Client: The target is minor outer membrane protein Omp16 from Candidatus Accumulibacter.

Target sequence: MAQEQPARPPTSSVRQENAKPTPFLDEEARRTVYFSFDGTTIDSEGDEVLRQNALKLKENPQLVVILVGHTDNLGSAAYNLAVADRRTEAVSDRLRALGVARNQIRRQPVGSEKSSKLKCDSEACRRTMRRVELVYEWR

Starting minibinder: EEKKEDKEEKKIRKKEIKVEKEFAKKLKKRLKRYIKDSEFSEENKKEAERKIKKLEEANPDDEDYEETILEIEEAVIEMEKYMLKKKQ

Co-folded model of the target and the binder:
């Protein structure tokens, strides 16, 4: 996340110097959109996540969401970077359709850089890696 | 190294190349946008043009394609940051 630090409020939150708390619940599932293998389609569960986050973004114009795109460890790094980009774009487009201002959205496709460090050897593990995380920062 | 090629593997790779080229096109478009910016310095224009040429010459099947794409993405991000700072 500047940015490979966990954006969630874990033990090392140096980049969380703003006094204001995040305007949304800390539960990771409420800030994560998952994807099928090689998919960029947002399903109904992902849509609900984005609707809730869009409400908070619209209520707080100084709040910025960073869309961190991940893939599993299958395929080349160049391909995975491109897939992550498409996923973050899909999420960004949906947030904008929900009324979130462009200047509140940043995209950071990471690809498989994180998942290649972890040996995901099952489909269940790989599913957890195919995601876009919504990480908040105050401006 | 590949021991045996599978028709399914070739089909998958062909689809991957399309997606990789789409991303490269997006990087090129971002670079071209900054070249058209009236506040973009001549030094930055030359750098952006060099990156565009590198993208146009890059082939997804080249062994260094991945490195090339990552290098250019990092450069585009840095250029965008520089332009924001310059405009203040």
């Amino acid at each position: 996340m500047a940015q490979e630090q966990p954006a969630r409020p874990p033990t090392s939150s140096v980049r969380q110097e703003n006094a204001k708390p995040t305007p949304f619940l800390d539960e990771e599932a409420r800030r994560t959109v998952y994807f099928s293998f090689d998919g960029t389609t947002i399903d109904s569960e992902g849509d609900e996540v984005l609707r809730q986050n869009a409400l908070k973004l619209k209520e707080n114009p100084q709040l910025v969401v960073i869309l961190v795109g991940h893939t599993d460890n299958l395929g080349s790094a160049a391909y995975n970077l491109a897939v992550a980009d498409r996923r973050t774009e899909a999420v960004s487009d949906r947030l904008r359709a929900l009324g979130v201002a462009r200047n509140q959205i940043r995209r950071q496709p990471v690809g498989s850089e994180k998942s290649s460090k972890l040996k995901c050897d099952s489909e269940a593990c790989r599913r957890t890696m195919r995601r876009v995380e919504l990480v908040y920062e105050w401006r | 190294e590949e021991k045996k090629e599978d028709k399914e593997e070739k089909k998958i790779r062909k689809k991957e190349i399309k997606v990789e080229k789409e991303f490269a096109k997006k990087l090129k478009k971002r670079l071209k946008r900054y070249i058209k910016d009236s506040e973009f310095s001549e030094e930055n224009k030359k750098e952006a043009e060099r990156k565009i040429k590198k993208l146009e010459e890059a082939n997804p099947d080249d062994e260094d394609y991945e490195e090339t794409i990552l290098e250019i993405e990092e450069a585009v991000i840095e250029m965008e940051k520089y332009m924001l700072k310059k405009k203040q």

Consultant: Every structure and binding outcome here is computed, not measured.

Client: The first variant changes the binder's E to R at positions 16 and 20, and Y to N at position 65. Is it predicted better, worse or tied?

Consultant: Worse. In the binder's first helix, E16 rests against target Y79, while E20 touches A78 and hydrogen-bonds to S76 and the Y79 backbone. Y65, in the third helix, meets A78. The variant cannot be placed reliably, and no single substitution can be blamed.

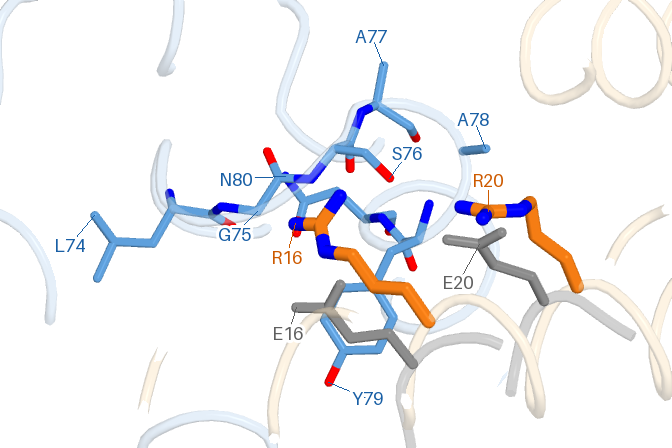
E to R at positions 16 and 20, overlaid on the earlier pose near target S76, A78 and Y79, with old side chains gray, new ones orange and target residues blue. Each close-up shows one of several predicted models, with close polar atoms joined by dashes; only those that persist from model to model count as bonds in the text.

Client: Do V to W at position 19, E to R at position 20 and E to S at position 66 improve recognition?

Consultant: No, predicted recognition worsens, and the pose is uncertain. V19 lies against target Y79 and A82, and E66 against A77 and A78. Tryptophan may crowd that helix, serine may fall short, and arginine cannot accept hydrogen bonds as E20 can.

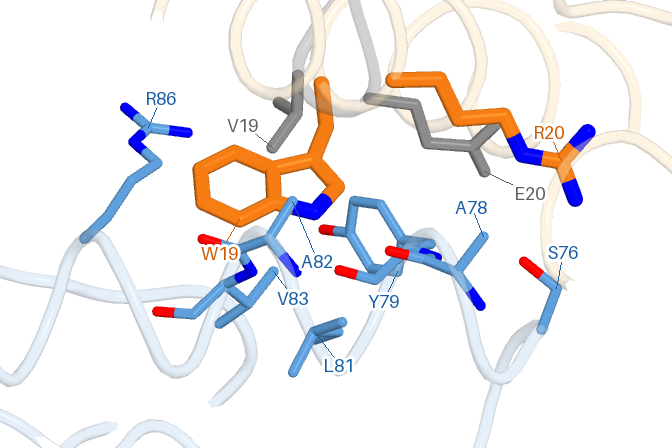
V to W at position 19 and E to R at position 20, overlaid on the earlier pose near target Y79 and A82.

Client: Where does E to N at positions 20 and 73, with L to Y at position 70, rank?

Consultant: Below the reference, the best design so far, in predicted binding. In the reference's third helix, L70 contacts target L81, while E73 only grazes L81 and P109. No dependable pose emerges to separate these changes from the loss of E20.

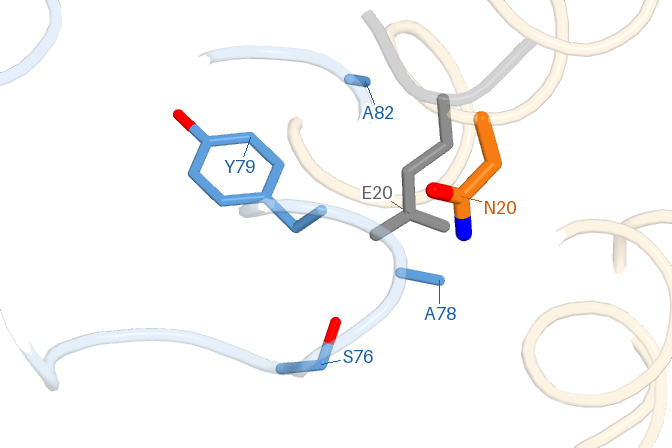
E to N at position 20, near target S76, A78 and Y79.

Client: How would you label K to N at position 26 alone?

Consultant: Predicted worse. K26, in the first helix, forms salt bridges with target D85 and E89. Asparagine is short and neutral, and the pose becomes uncertain, suggesting that this acidic patch needs a positive partner.

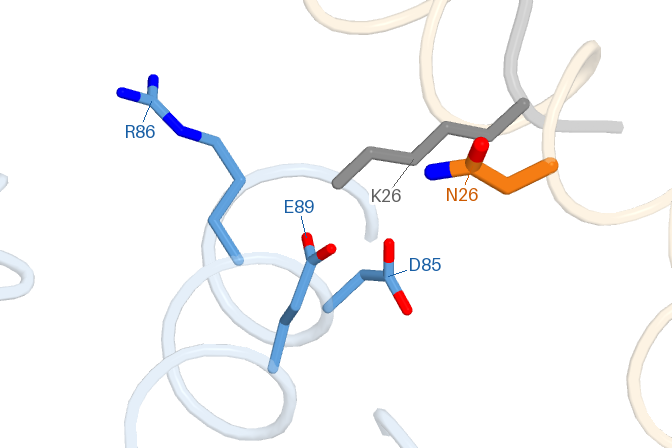
K to N at position 26, near target D85 and E89.

Client: Is recognition improved by E to I at position 16, K to R at position 26 and E to M at position 66?

Consultant: No, it is predicted to worsen, without a trustworthy pose. Arginine keeps the charge facing target D85 and E89, so either its shape is unsuitable or the hydrophobic replacements beside Y79, A77 and A78 cost something.

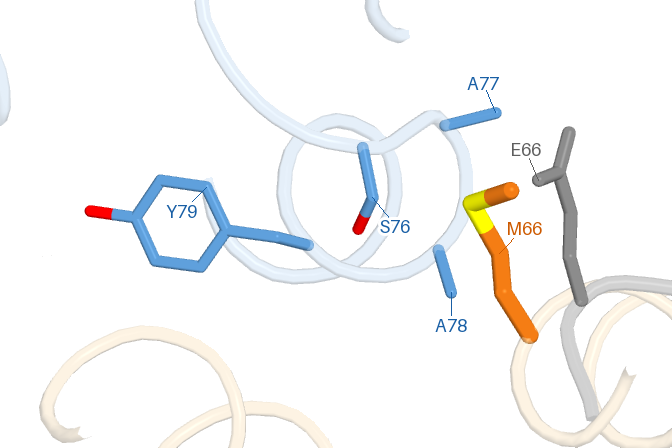
E to M at position 66, overlaid on the earlier pose near target A77 and A78.

Client: How does E to N at position 73 rank by itself?

Consultant: Far above the reference in predicted binding, and it becomes the new reference. Where glutamate made glancing contact, asparagine settles against target L81 and hydrogen-bonds to the P109 backbone. Its amide can donate to a backbone carbonyl, which a carboxylate cannot, and that plausibly explains the gain. The pose shifts too: binder F23 reaches P109, and L70 meets A77 as E66 leaves it. The earlier loss involving N73 therefore probably came from its companion substitutions.

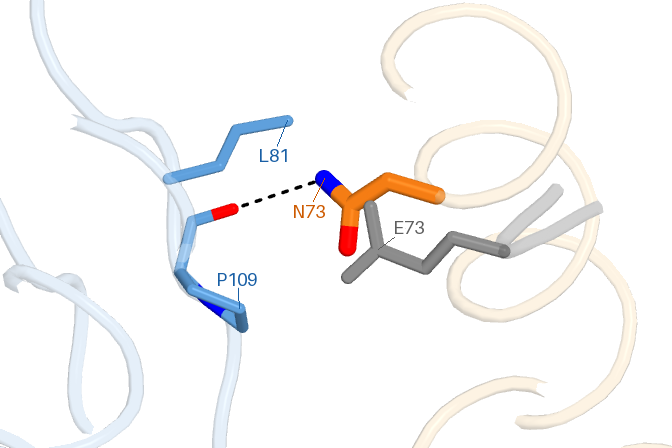
E to N at position 73, near target L81 and P109.

Client: Better, worse or tied for E to R at position 16, I to V at position 77 and K to I at position 81?

Consultant: Much worse, by prediction. R16 still touches target Y79, and V77, like I77, touches Q108. Binder position 81 loses only a faint contact with Q108. These small changes do not explain so large a drop.

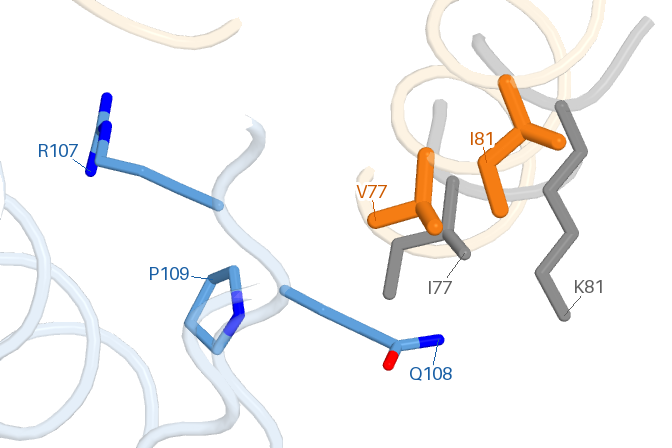
I to V at position 77 and K to I at position 81, near target Q108.

Client: Does recognition benefit from E to R at position 20, L to Q at position 70 and I to M at position 77?

Consultant: No, predicted recognition falls sharply, with no credible placement. The variant gives up E20's hydrogen bonding, puts a polar group where leucine covered target A77 and L81, and alters the contact with Q108. Any of these could contribute.

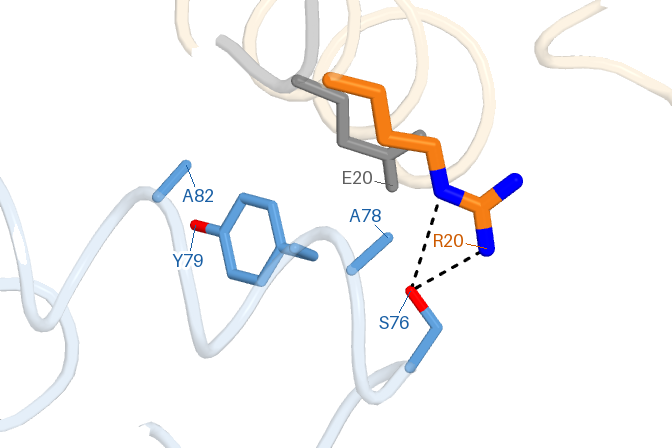
E to R at position 20, near target S76, A78 and Y79.

Client: Where would you place E to Y at position 20, Y to K at position 65 and Q to R at position 88?

Consultant: Far below the reference in predicted binding, and the pose is unresolved. Besides disturbing the contacts around target A78 and Y79, it puts a positive charge at the binder's tip, where Q88 touched target R139. Repulsion there is possible.

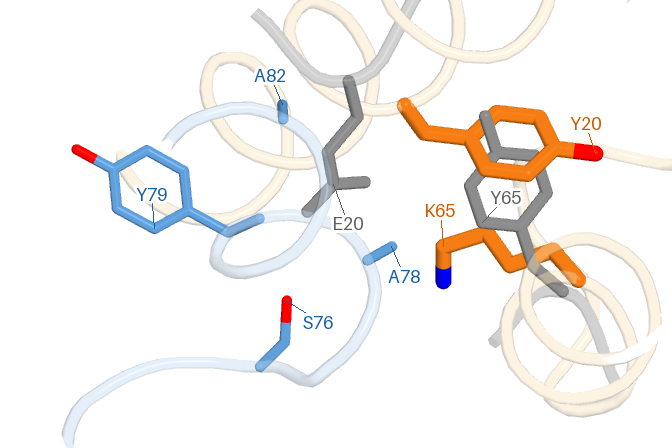
E to Y at position 20 and Y to K at position 65, near target A78 and Y79.

Client: What label goes to E to Q at position 16, V to A at position 19 and R to K at position 30?

Consultant: Predicted better, and all three carry forward. Q16 and A19 keep contact with target Y79, although the smaller alanine gives up valine's contact with R86. K30 hydrogen-bonds to the backbone of target R107, which R30 only brushed. That bond may help, but the credit cannot be divided.

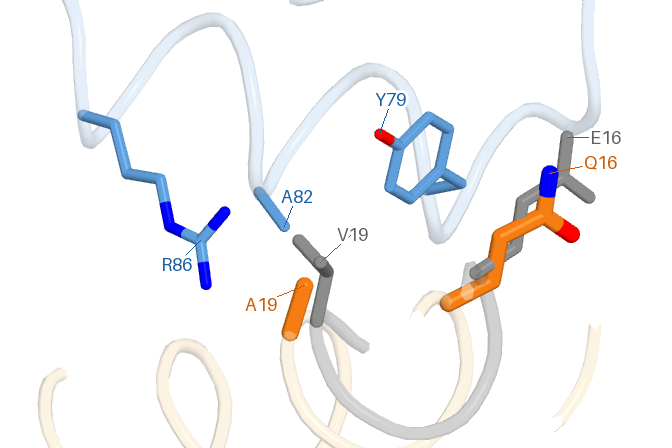
V to A at position 19 and E to Q at position 16, near target Y79 and R86.

Client: Do Q to H at position 16 and E to D at positions 20 and 22 aid recognition?

Consultant: No, it is predicted to be much poorer, with no reliable pose. Aspartate keeps the charge but is a carbon shorter, so it may miss E20's bond to the target Y79 backbone and E22's salt bridge with R86. Histidine also changes the shape facing Y79.

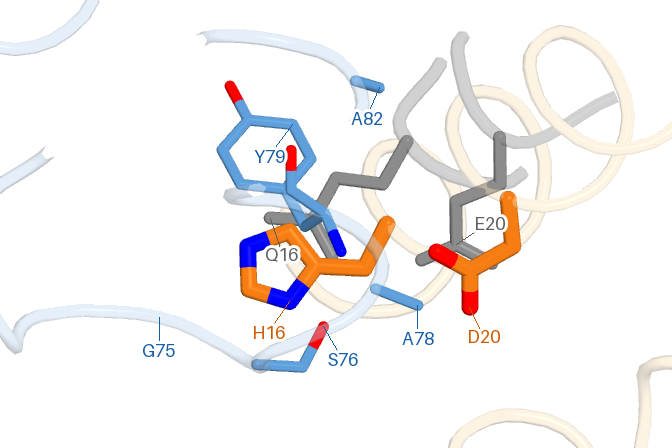
E to D at position 20 and Q to H at position 16, near target A78 and Y79.

Client: How does F to S at position 23 compare with the reference?

Consultant: Its predicted binding ranks far lower. F23 spreads from the first helix across target L81, A82, D85 and P109. Small, polar serine cannot cover that largely nonpolar surface, which probably explains why no convincing pose remains.

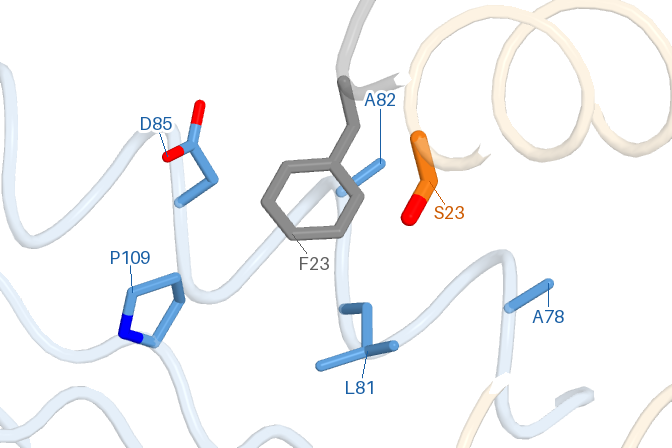
F to S at position 23, near target L81, A82, D85 and P109.

Client: What is the verdict on E to D at position 22, L to W at position 70 and E to F at position 80?

Consultant: Far worse in the predictions. D22 scarcely reaches target R86, so the salt bridge goes. W70 keeps L81 but trades A77 for E113. F80 meets target I66 and R106, where E80 only skimmed R107 and Q108. K30 also loses its backbone bond. The added aromatic contacts bring no net benefit in this combination.

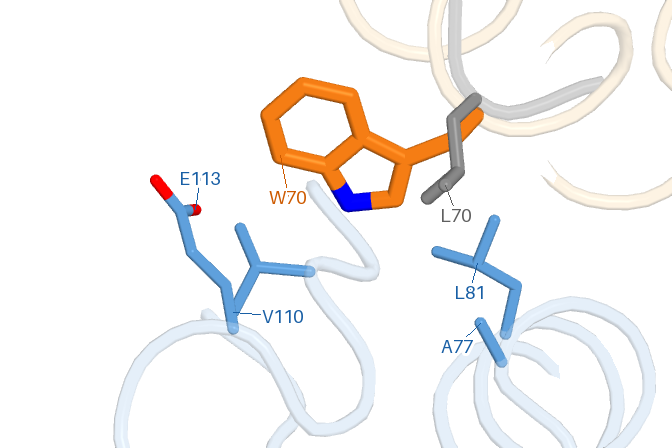
L to W at position 70, near target A77, L81 and E113.

Client: Does L to I at position 70 improve recognition?

Consultant: No, predicted recognition is about unchanged, so the reference stays. Isoleucine touches target A77 and L81 more lightly than leucine. Elsewhere, E20 regains a hydrogen bond to target S76, while K30 loses its bond and sits near R107's like charge. Close contact at position 70 seems dispensable, or its loss is offset.

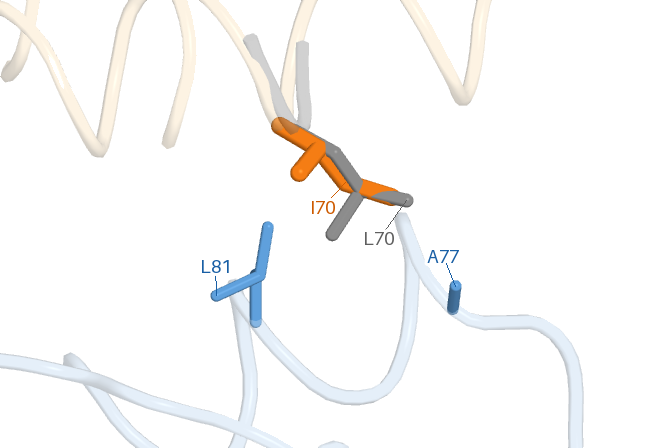
L to I at position 70, near target A77 and L81.

Client: How should I to L at position 77 be ranked?

Consultant: Roughly level with the reference in predicted binding, and it is not kept. Both side chains lie against Q108 on a target strand, suggesting that either branching pattern fits at this size.

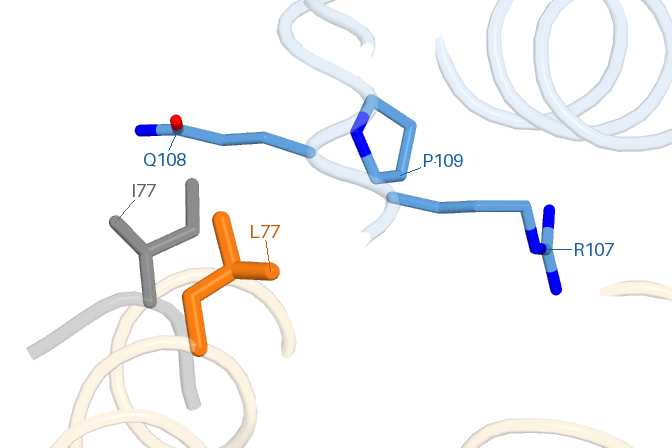
I to L at position 77, near target Q108.

Client: Is N to V at position 73 better, worse or a tie?

Consultant: Predicted far worse, with the placement in doubt. Valine could in principle touch target L81, but its side chain cannot hydrogen-bond to the P109 backbone. Since glutamate also does poorly here, a donor looks important.

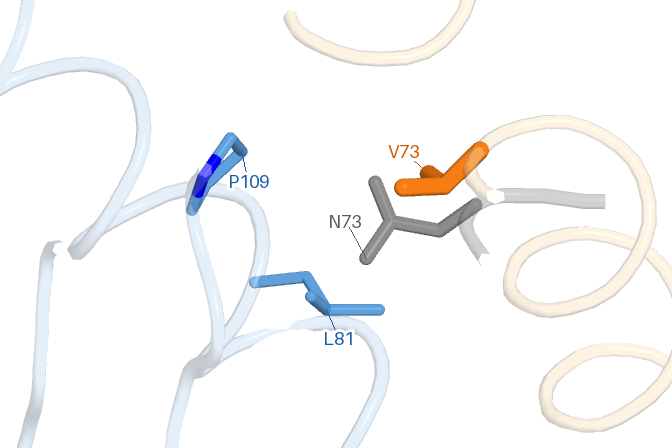
N to V at position 73, near target L81 and P109.

Client: Is the target recognized better with F to V at position 23?

Consultant: No, predicted recognition drops steeply, and no pose is dependable. Valine is hydrophobic yet fares badly, as serine does, so spanning target L81, A82, D85 and P109 probably takes something as broad as the ring.

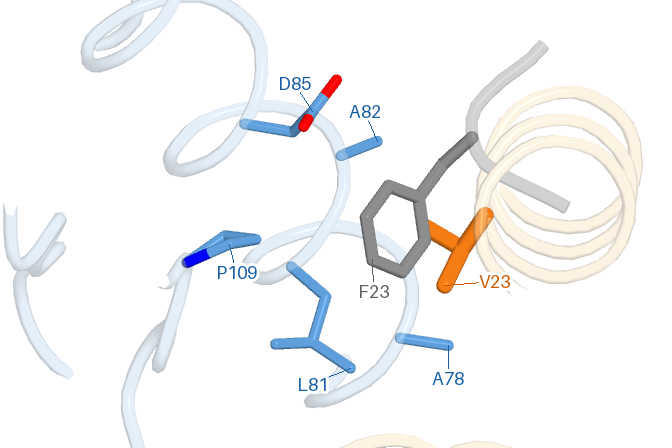
F to V at position 23, near target L81, A82, D85 and P109.

Client: Where do P to G at position 60, E to Q at position 71 and I to F at position 77 land?

Consultant: Below the reference in predicted binding. Positions 60 and 71 have no lasting target contact before or after, and F77 still meets target Q108. K30 loses its backbone bond, but that also happens in the ties. The contacts leave the decline unexplained, though glycine might loosen the binder's loop.

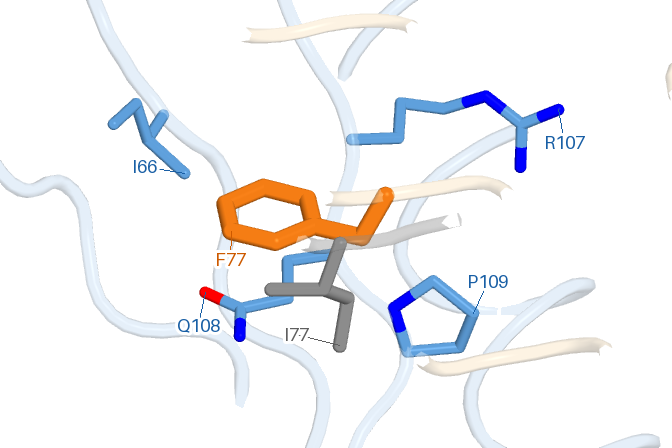
I to F at position 77, near target I66 and Q108.

Client: How would you label N to Y at position 44, L to V at position 70 and L to E at position 84?

Consultant: Predicted better, and all three are kept. E84 exchanges leucine's contact with target I66 for packing and a salt bridge with R106. V70 keeps L81 but leaves A77, while binder E66 hydrogen-bonds to the A77 and A78 backbone and I69 reaches A78. K30's bond disappears, and position 44, in the second helix, stays off the interface. The new polar contacts may explain the gain, but no substitution is isolated.

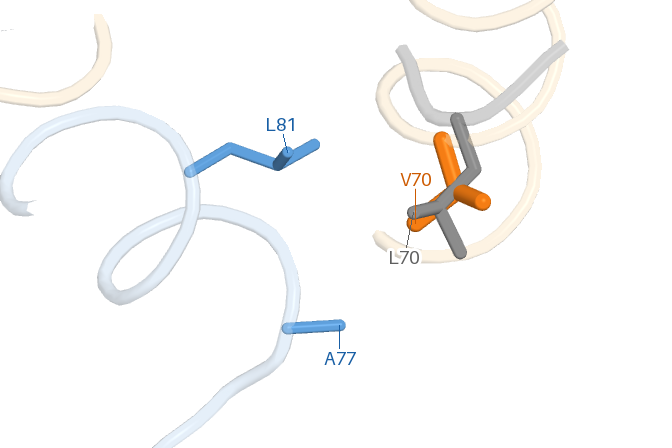
L to V at position 70, near target A77 and L81.

Client: Which design is best overall?

Consultant: That last variant, predicted to bind far better than the start, with a confidently modelled interface.

Final sequence: EEKKEDKEEKKIRKKQIKAEKEFAKKLKKKLKRYIKDSEFSEEYKKEAERKIKKLEEANPDDEDYEETIVEINEAVIEMEKYMEKKKQ

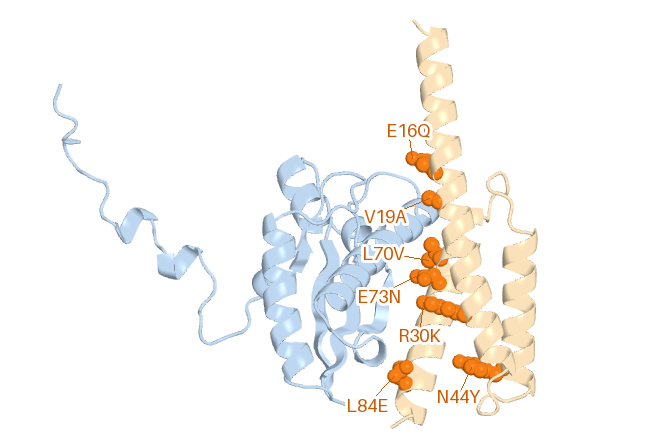
The final complex, with the target pale blue, the binder pale orange and side chains that differ from the start as orange spheres.

Client: What does this target want from a binder?

Consultant: The predictions most clearly favor a broad ring, F23, over target L81, A82 and P109; a short amide, N73, bonding to the P109 backbone; and a positive K26 facing D85 and E89. Single substitutions support each.

On evidence from combined changes, they favor glutamates at binder positions 20, 22, 66 and 84, meeting the target's Y79 backbone, R86, the A77 and A78 backbone, and R106, respectively. Q16 and A19 suit Y79, and moderate aliphatic side chains at positions 70 and 77 suit L81 and Q108.

Avoid shrinking F23, neutralizing K26 or removing the donor at position 73. Be wary of replacing E20, shortening E22 or putting aromatics at position 70: every such variant is predicted to bind worse, though always alongside other substitutions.